Q: How does a nanobody grip a site on an HNH endonuclease where greasy and aromatic side chains lie among charged ones?
The target: MVKTYVKDGIEYTSSNHRMIYNPEFHFKHNKAWTLKDIAYLCGMWESTKKKDISLALGRTEGTCMSKVCGLKKRGEFNRYKRMFKEV
The starting binder: QVQLQESGGGLVQPGGSLRLSCTASESFYSGSIMGWYRQISGKERELVARIDVKTGYTDYSDSVKGRFTITRDNTKNTVYLQMNSLKRGDTAVYYCNALRYSNGVLRNIWGQGTQVTVSS

This is the structural model for those sequences.
Amino acid sequence: MVKTYVKDGIEYTSSNHRMIYNPEFHFKHNKAWTLKDIAYLCGMWESTKKKDISLALGRTEGTCMSKVCGLKKRGEFNRYKRMFKEV
Amino acid sequence: QVQLQESGGGLVQPGGSLRLSCTASESFYSGSIMGWYRQISGKERELVARIDVKTGYTDYSDSVKGRFTITRDNTKNTVYLQMNSLKRGDTAVYYCNALRYSNGVLRNIWGQGTQVTVSS
């Protein structure tokens, strides 16, 4: 039983204000991750708000968090972080 | 819409090209995802292309990959959609969109739309 609210036509969780799955914004839902998207996810993860990363990737915050968690468990997170462009 | 100025639509022959422009005020542009959606008559609005103006990260629908290119000019707070190899199926109203969080609030701003017609 997840409490939600609607603001400006968009549904959010009450507890942490995450956008509930919405196909208008989460257009890559259930699509395979590309190398480009994984690199963006990992490269931006430590310096950028999770809401902004979610919006850029077209995936829910929960999906992004689960992907990072899995990559860290496999020891792959830092490799993809370095793939993302640097100065 | 009050904070997006878009231009560049029109009539073009199949195989032709058009370039759409969309300018946002600095307060909406910075940190936004900007892009283009289209509504083909009788269908729901669909994503065409988008760009994270901070990083240059882009995304395209499968139907336009290789033909359309979104670019940014952060000095003009403007994004461009270069549409090449246009097909009759690209006929639609094209809407500029700017999307960002500001103080935890999602701002989702739409342009008025510009008609693109591909016809001989």
């Amino acid at each position: 039983m997840v409490k939600t609210y609607v603001k400006d036509g968009i549904e959010y969780t009450s507890s942490n204000h995450r956008m509930i799955y919405n196909p208008e914004f989460h257009f890559k839902h259930n699509k395979a991750w590309t190398l480009k998207d994984i690199a963006y996810l990992c490269g931006m993860w430590e310096s950028t708000k999770k809401k902004d990363i979610s919006l850029a990737l077209g995936r829910t915050e929960g999906t992004c968090m689960s992907k990072v968690c899995g990559l860290k468990k496999r020891g792959e997170f830092n490799r993809y972080k370095r793939m993302f462009k640097e100065v | 819409q009050v904070q997006l100025q878009e231009s560049g639509g029109g009539l073009v022959q199949p195989g032709g090209s058009l370039r759409l422009s969309c300018t946002a005020s600095e307060s909406f542009y910075s940190g936004s995802i900007m892009g283009w959606y289209r509504q083909i008559s009788g269908k729901e609005r669909e994503l065409v292309a988008r760009i994270d103006v901070k990083t240059g990260y882009t995304d395209y629908s499968d139907s336009v990959k290789g033909r359309f290119t979104i670019t940014r000019d952060n000095t003009k707070n403007t994004v461009y959609l270069q549409m090449n190899s246009l097909k009759r199926g690209d006929t639609a109203v094209y809407y500029c969109n700017a999307l960002r969080y500001s103080n935890g609030v999602l701002r989702n701003i739409w342009g008025q739309g510009t008609q693109v017609t591909v016809s001989s």

A: It has to cover nonpolar surface while giving buried polar groups partners. Initially, its CDR2 loop meets target Phe27, Lys36 and Tyr40, and CDR3 meets target Phe25 and Leu55. All structures and binding changes here are computed predictions, not observations. Numbering is sequential along each chain, and every edit is to the binder.

Q: Is it true that Thr55 to Asn with Tyr101 to Phe would leave predicted binding unaffected?

A: No, it would drop. Thr55 touches target Tyr40 and Met44, and Tyr101 target Lys51 and Leu55. The variant docks differently, with Asn55 hydrogen-bonding to target Tyr80 and Phe101 against target Arg79 and Arg82. Neither edit can be blamed alone.

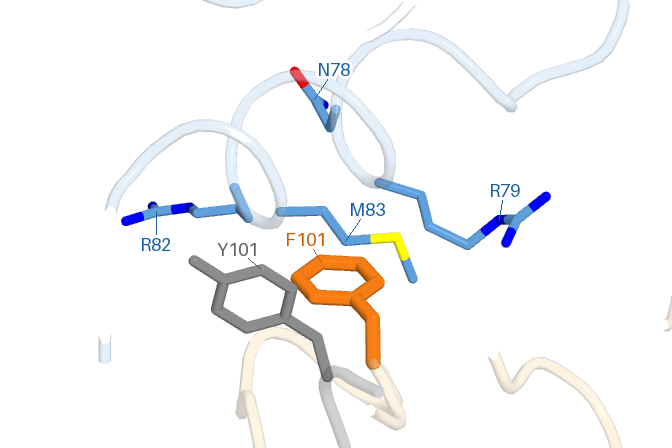
Tyr101 to Phe near target Arg79 and Arg82, with the old binder laid onto the new pose (old side chain gray, new orange, target blue). The close-ups each come from a single predicted structure, whose polar contacts are dashed; only those that persist from model to model count as bonds in the text.

Q: Is predicted binding lost with Arg50 to Tyr, Asp52 to Ser and Arg100 to His?

A: Yes, it declines sharply, and no reliable pose emerges. In the starting design, Arg50 hydrogen-bonds to the backbone of target Leu55 and Ala56, and Asp52 to target Tyr40, while Arg100 only grazes the target. Losing those bonds may be the cause.

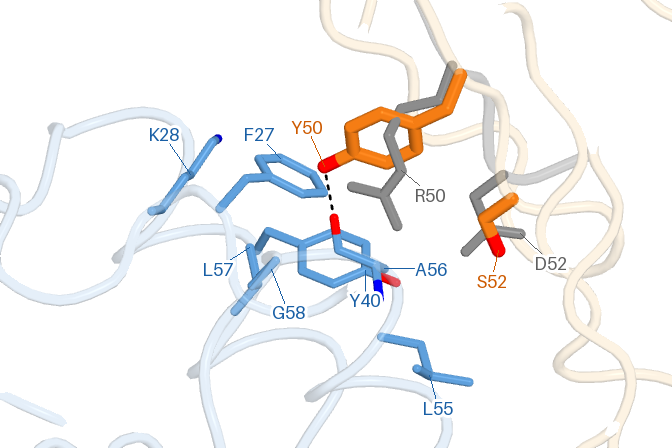
Arg50 to Tyr and Asp52 to Ser near target Phe27, Tyr40, Leu55 and Ala56.

Q: Does Asp59 to Glu with Tyr101 to Asn leave predicted binding unchanged?

A: Essentially yes, though the pose changes, and neither edit is kept. Position 59 trades a salt bridge with target Lys28 for a hydrogen bond to target Lys36's backbone. Asn101 bonds to target Arg82, away from Tyr101's partners.

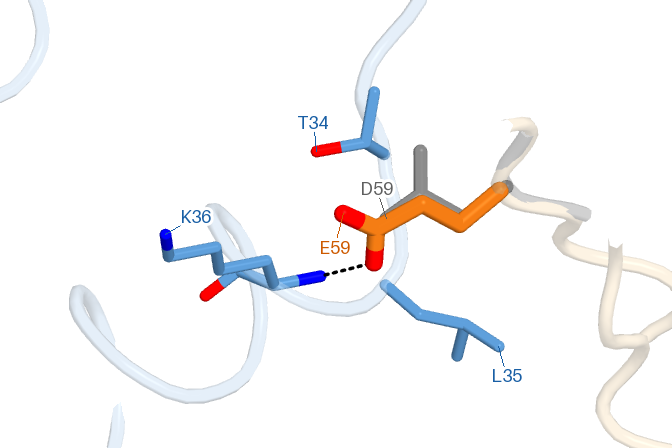
Asp59 to Glu near target Leu35 and Lys36, with the old binder laid onto the new pose.

Q: Would ordering Asp59 to Trp give me a better predicted binder?

A: Yes, and it becomes the current lead. The contacts don't explain why: Asp59's links to target Phe27 and Lys28 go, Trp59 finds no consistent partner, and binder Thr55 leaves target Tyr40.

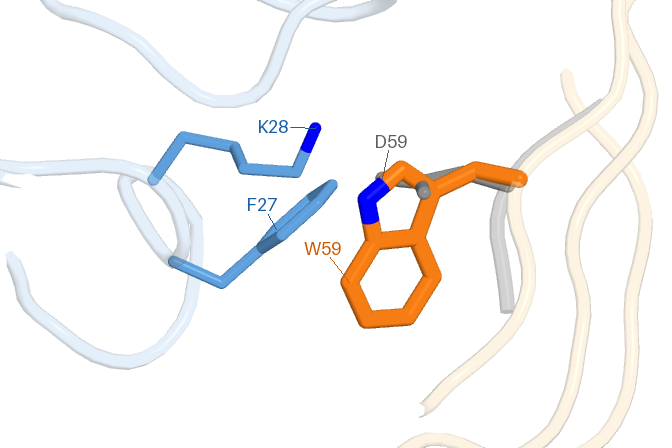
Asp59 to Trp near target Phe27 and Lys28.

Q: If Asp52 to Thr were adopted, would it be worth keeping?

A: No, predicted binding declines. Asp52 hydrogen-bonds to target Tyr40, which threonine merely brushes. A carboxylate probably suits that phenolic hydroxyl better, and contacts gained elsewhere don't compensate.

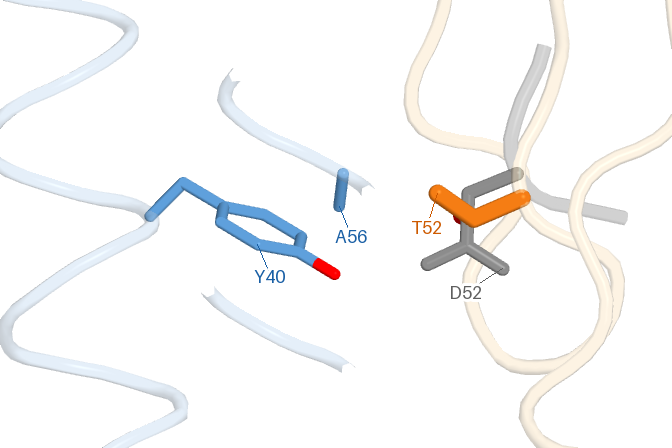
Asp52 to Thr near target Tyr40 and Ala56.

Q: Is it true that Leu99 to Gln with Gly104 to Asp would leave predicted binding unaffected?

A: No, it would rise, and both join Trp59 in the current lead. Gln99 keeps leucine's contacts with target Phe25 and Leu55. Where glycine hardly reaches target Lys51, Asp104 forms a salt bridge and also touches target His17. Binder Leu106 gains a backbone hydrogen bond to target Tyr12. The charge pairing plausibly helps, but this step cannot divide the credit.

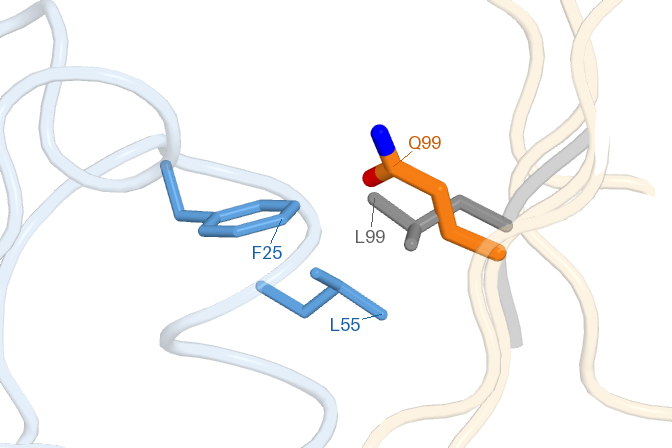
Leu99 to Gln near target Phe25 and Leu55.

Q: Is predicted binding lost with Thr55 to Ile and Asn108 to Arg?

A: Yes, it declines. Ile55 lies against target Tyr40, Met44 and Phe84, giving up Thr55's contact with target Glu86 and backbone bond to target Val87. Arg108 keeps Asn108's contact with target Phe25 and adds a salt bridge to target Glu24. These reasonable-looking contacts don't explain the decline.

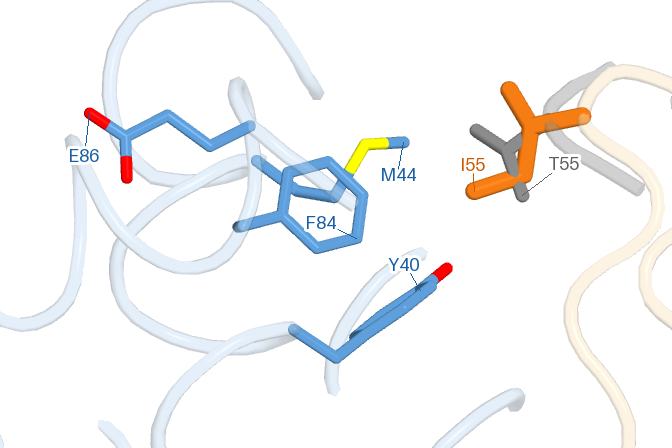
Thr55 to Ile near target Tyr40, Met44, Phe84 and Glu86.

Q: Does Thr55 to Val leave predicted binding unchanged?

A: Yes, about unchanged, so the current lead stands. Valine, similar in shape, retains target Met44 but loses target Glu86 and Val87, suggesting those contacts and the hydroxyl are dispensable.

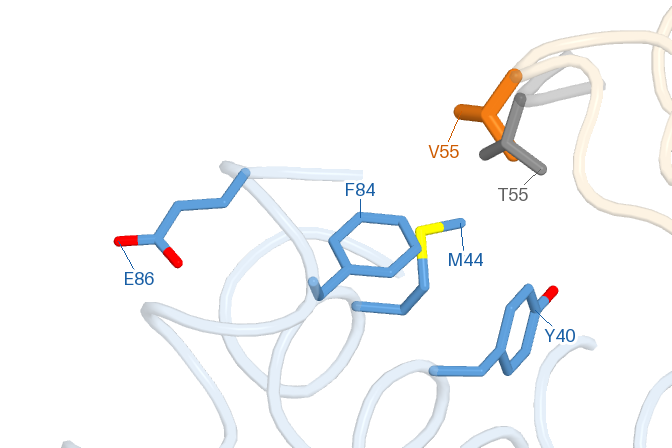
Thr55 to Val near target Tyr40, Met44, Phe84 and Glu86.

Q: Would ordering Tyr57 to Asp with Trp59 to Tyr give me a better predicted binder?

A: No, a much worse one, without a trustworthy pose. Tyr57 rests against target Lys36, Tyr40 and Phe84, whereas Trp59 only skims the target. Replacing Tyr57's ring with a small acid near target Asp37 is the likelier cause, though it isn't isolated.

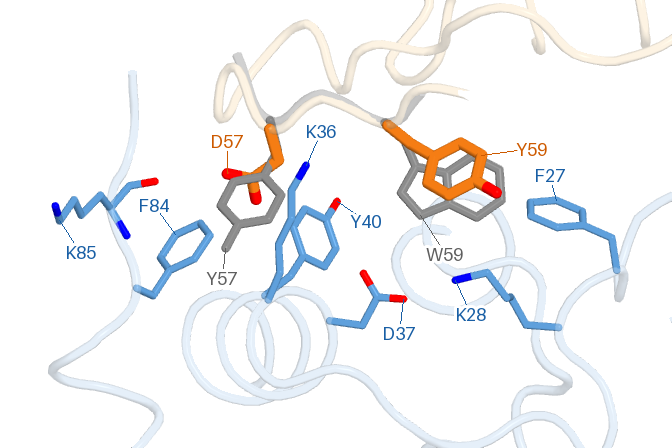
Tyr57 to Asp and Trp59 to Tyr near target Lys36, Asp37 and Tyr40, with the variant laid onto the earlier pose.

Q: If Gln99 to Ala were adopted, would it be worth keeping?

A: No, predicted binding declines. Alanine still touches target Leu55 but loses target Phe25. Leucine and glutamine span both, so reach seems to matter here.

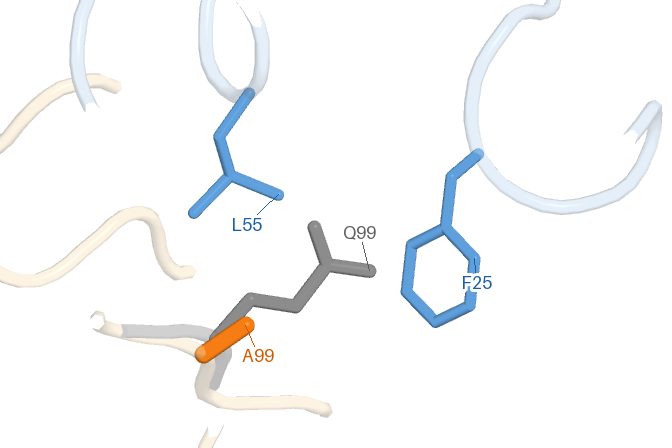
Gln99 to Ala near target Phe25 and Leu55.

Q: Is it true that Arg100 to Lys would leave predicted binding unaffected?

A: Yes, essentially. Both are positively charged and only graze target Leu55, so little changes. Arg100 stays.

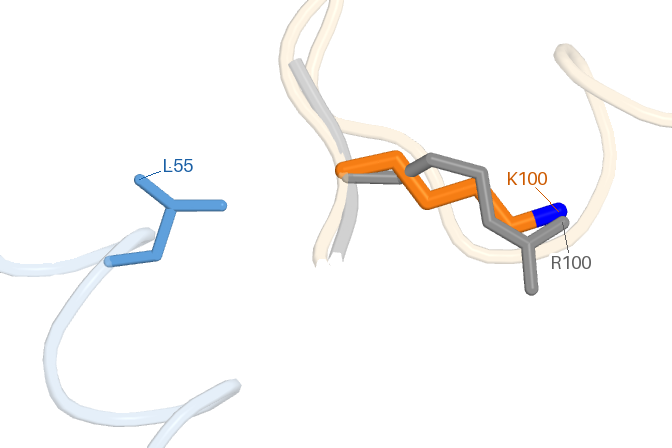
Arg100 to Lys near target Leu55.

Q: Is predicted binding lost with Asp52 to Leu and Trp59 to Asp?

A: Yes, it falls steeply. Leu52 touches target Tyr40 and Ala56 but cannot make Asp52's hydrogen bond. Asp59 regains its salt bridge to target Lys28, while binder Asp104 loses its own to target Lys51. Either edit could be responsible.

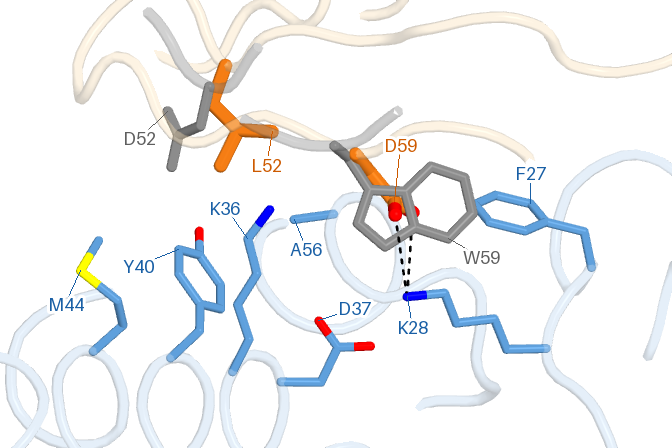
Asp52 to Leu and Trp59 to Asp near target Lys28, Tyr40 and Ala56.

Q: Does Ile33 to Tyr leave predicted binding unchanged?

A: No, it goes far down. This CDR1 position still touches target Leu55 and Ala56, and adds a hydrogen bond to the backbone of the target's Asp52. However, binder Arg50 loses its bond to target Ala56, so the larger ring may disturb the local fit.

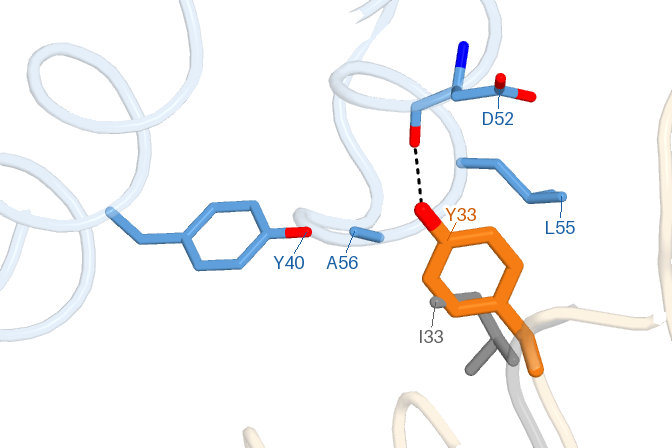
Ile33 to Tyr near target Tyr40, Asp52, Leu55 and Ala56.

Q: Would ordering Arg50 to Ser give me a better predicted binder?

A: No, a far worse one, with no dependable pose. Arginine lies against target Phe27 and donates hydrogen bonds to the backbone of target Leu55 and Ala56. Serine is presumably too short for either job.

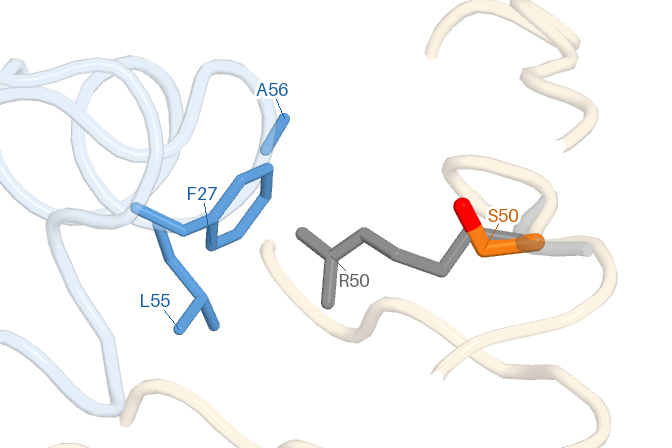
Arg50 to Ser near target Phe27, Leu55 and Ala56, with the variant laid onto the earlier pose.

Q: If Trp59 to Asp were adopted alone, would it be worth keeping?

A: No, predicted binding declines sharply. Trp59 only brushes target Lys36 and Asp37, yet the variant docks differently, with Asp59 bonding to the backbone of target Leu35 and Lys36. This edit could therefore account for the earlier drop alongside Leu52.

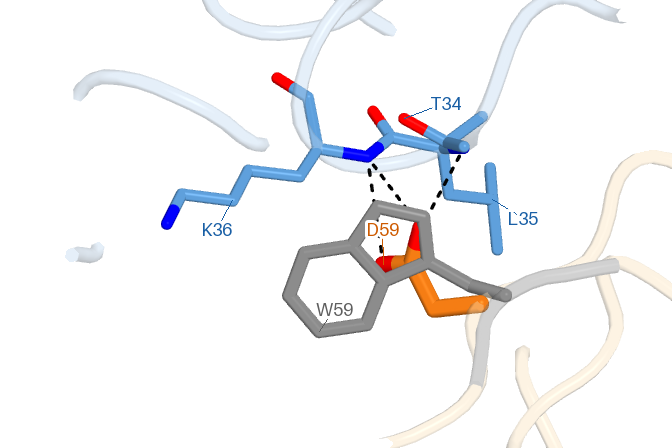
Trp59 to Asp near target Leu35 and Lys36, with the old binder laid onto the new pose.

Q: Is it true that Lys54 to Gln, Thr55 to Val and Trp59 to Ile would leave predicted binding unaffected?

A: No, it would rise, and all three are kept. Position 54 loses a glancing contact with target Thr48. Val55 meets target Tyr40, Met44 and Phe84, and Ile59 settles against target Phe27 and Leu57, unlike tryptophan. Binder Tyr57 gains a hydrogen bond to target Asp37, though Arg50 loses its bond to target Ala56. Valine alone changes little, so Ile59's nonpolar fit is a plausible but unproven contributor.

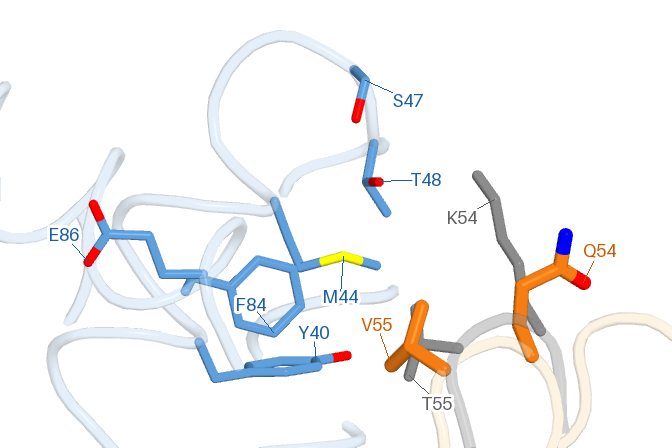
Thr55 to Val and Lys54 to Gln near target Tyr40, Met44, Thr48 and Phe84.

Q: Which design comes out best?

A: This last one, predicted to bind far better than the start, with a confidently modelled interface. It carries Gln54, Val55, Ile59, Gln99 and Asp104.
Its sequence: QVQLQESGGGLVQPGGSLRLSCTASESFYSGSIMGWYRQISGKERELVARIDVQVGYTIYSDSVKGRFTITRDNTKNTVYLQMNSLKRGDTAVYYCNAQRYSNDVLRNIWGQGTQVTVSS

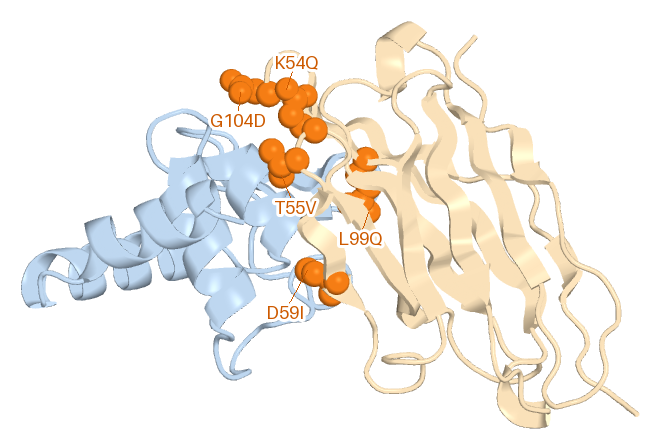
The final complex, target pale blue and binder pale orange, with side chains that differ from the start as orange spheres.

Q: What does this target want from a binder?

A: The predictions favor Arg50 reaching the backbone of target Leu55, Asp52 accepting a hydrogen bond from target Tyr40, and compact Ile33 against target Leu55 and Ala56. Position 99 needs enough length to span target Phe25 and Leu55. With less certainty, because those edits come in groups, they favor aromatic Tyr57 beside target Lys36 and Tyr40, nonpolar Ile59 on target Phe27 and Leu57, and acidic Asp104 facing target Lys51. Position 55 takes threonine or valine, and 100 arginine or lysine.

They disfavor shortening 50 or 99, removing the carboxylate at 52, a bulky ring at 33, and aspartate at 59, even though it can form a salt bridge.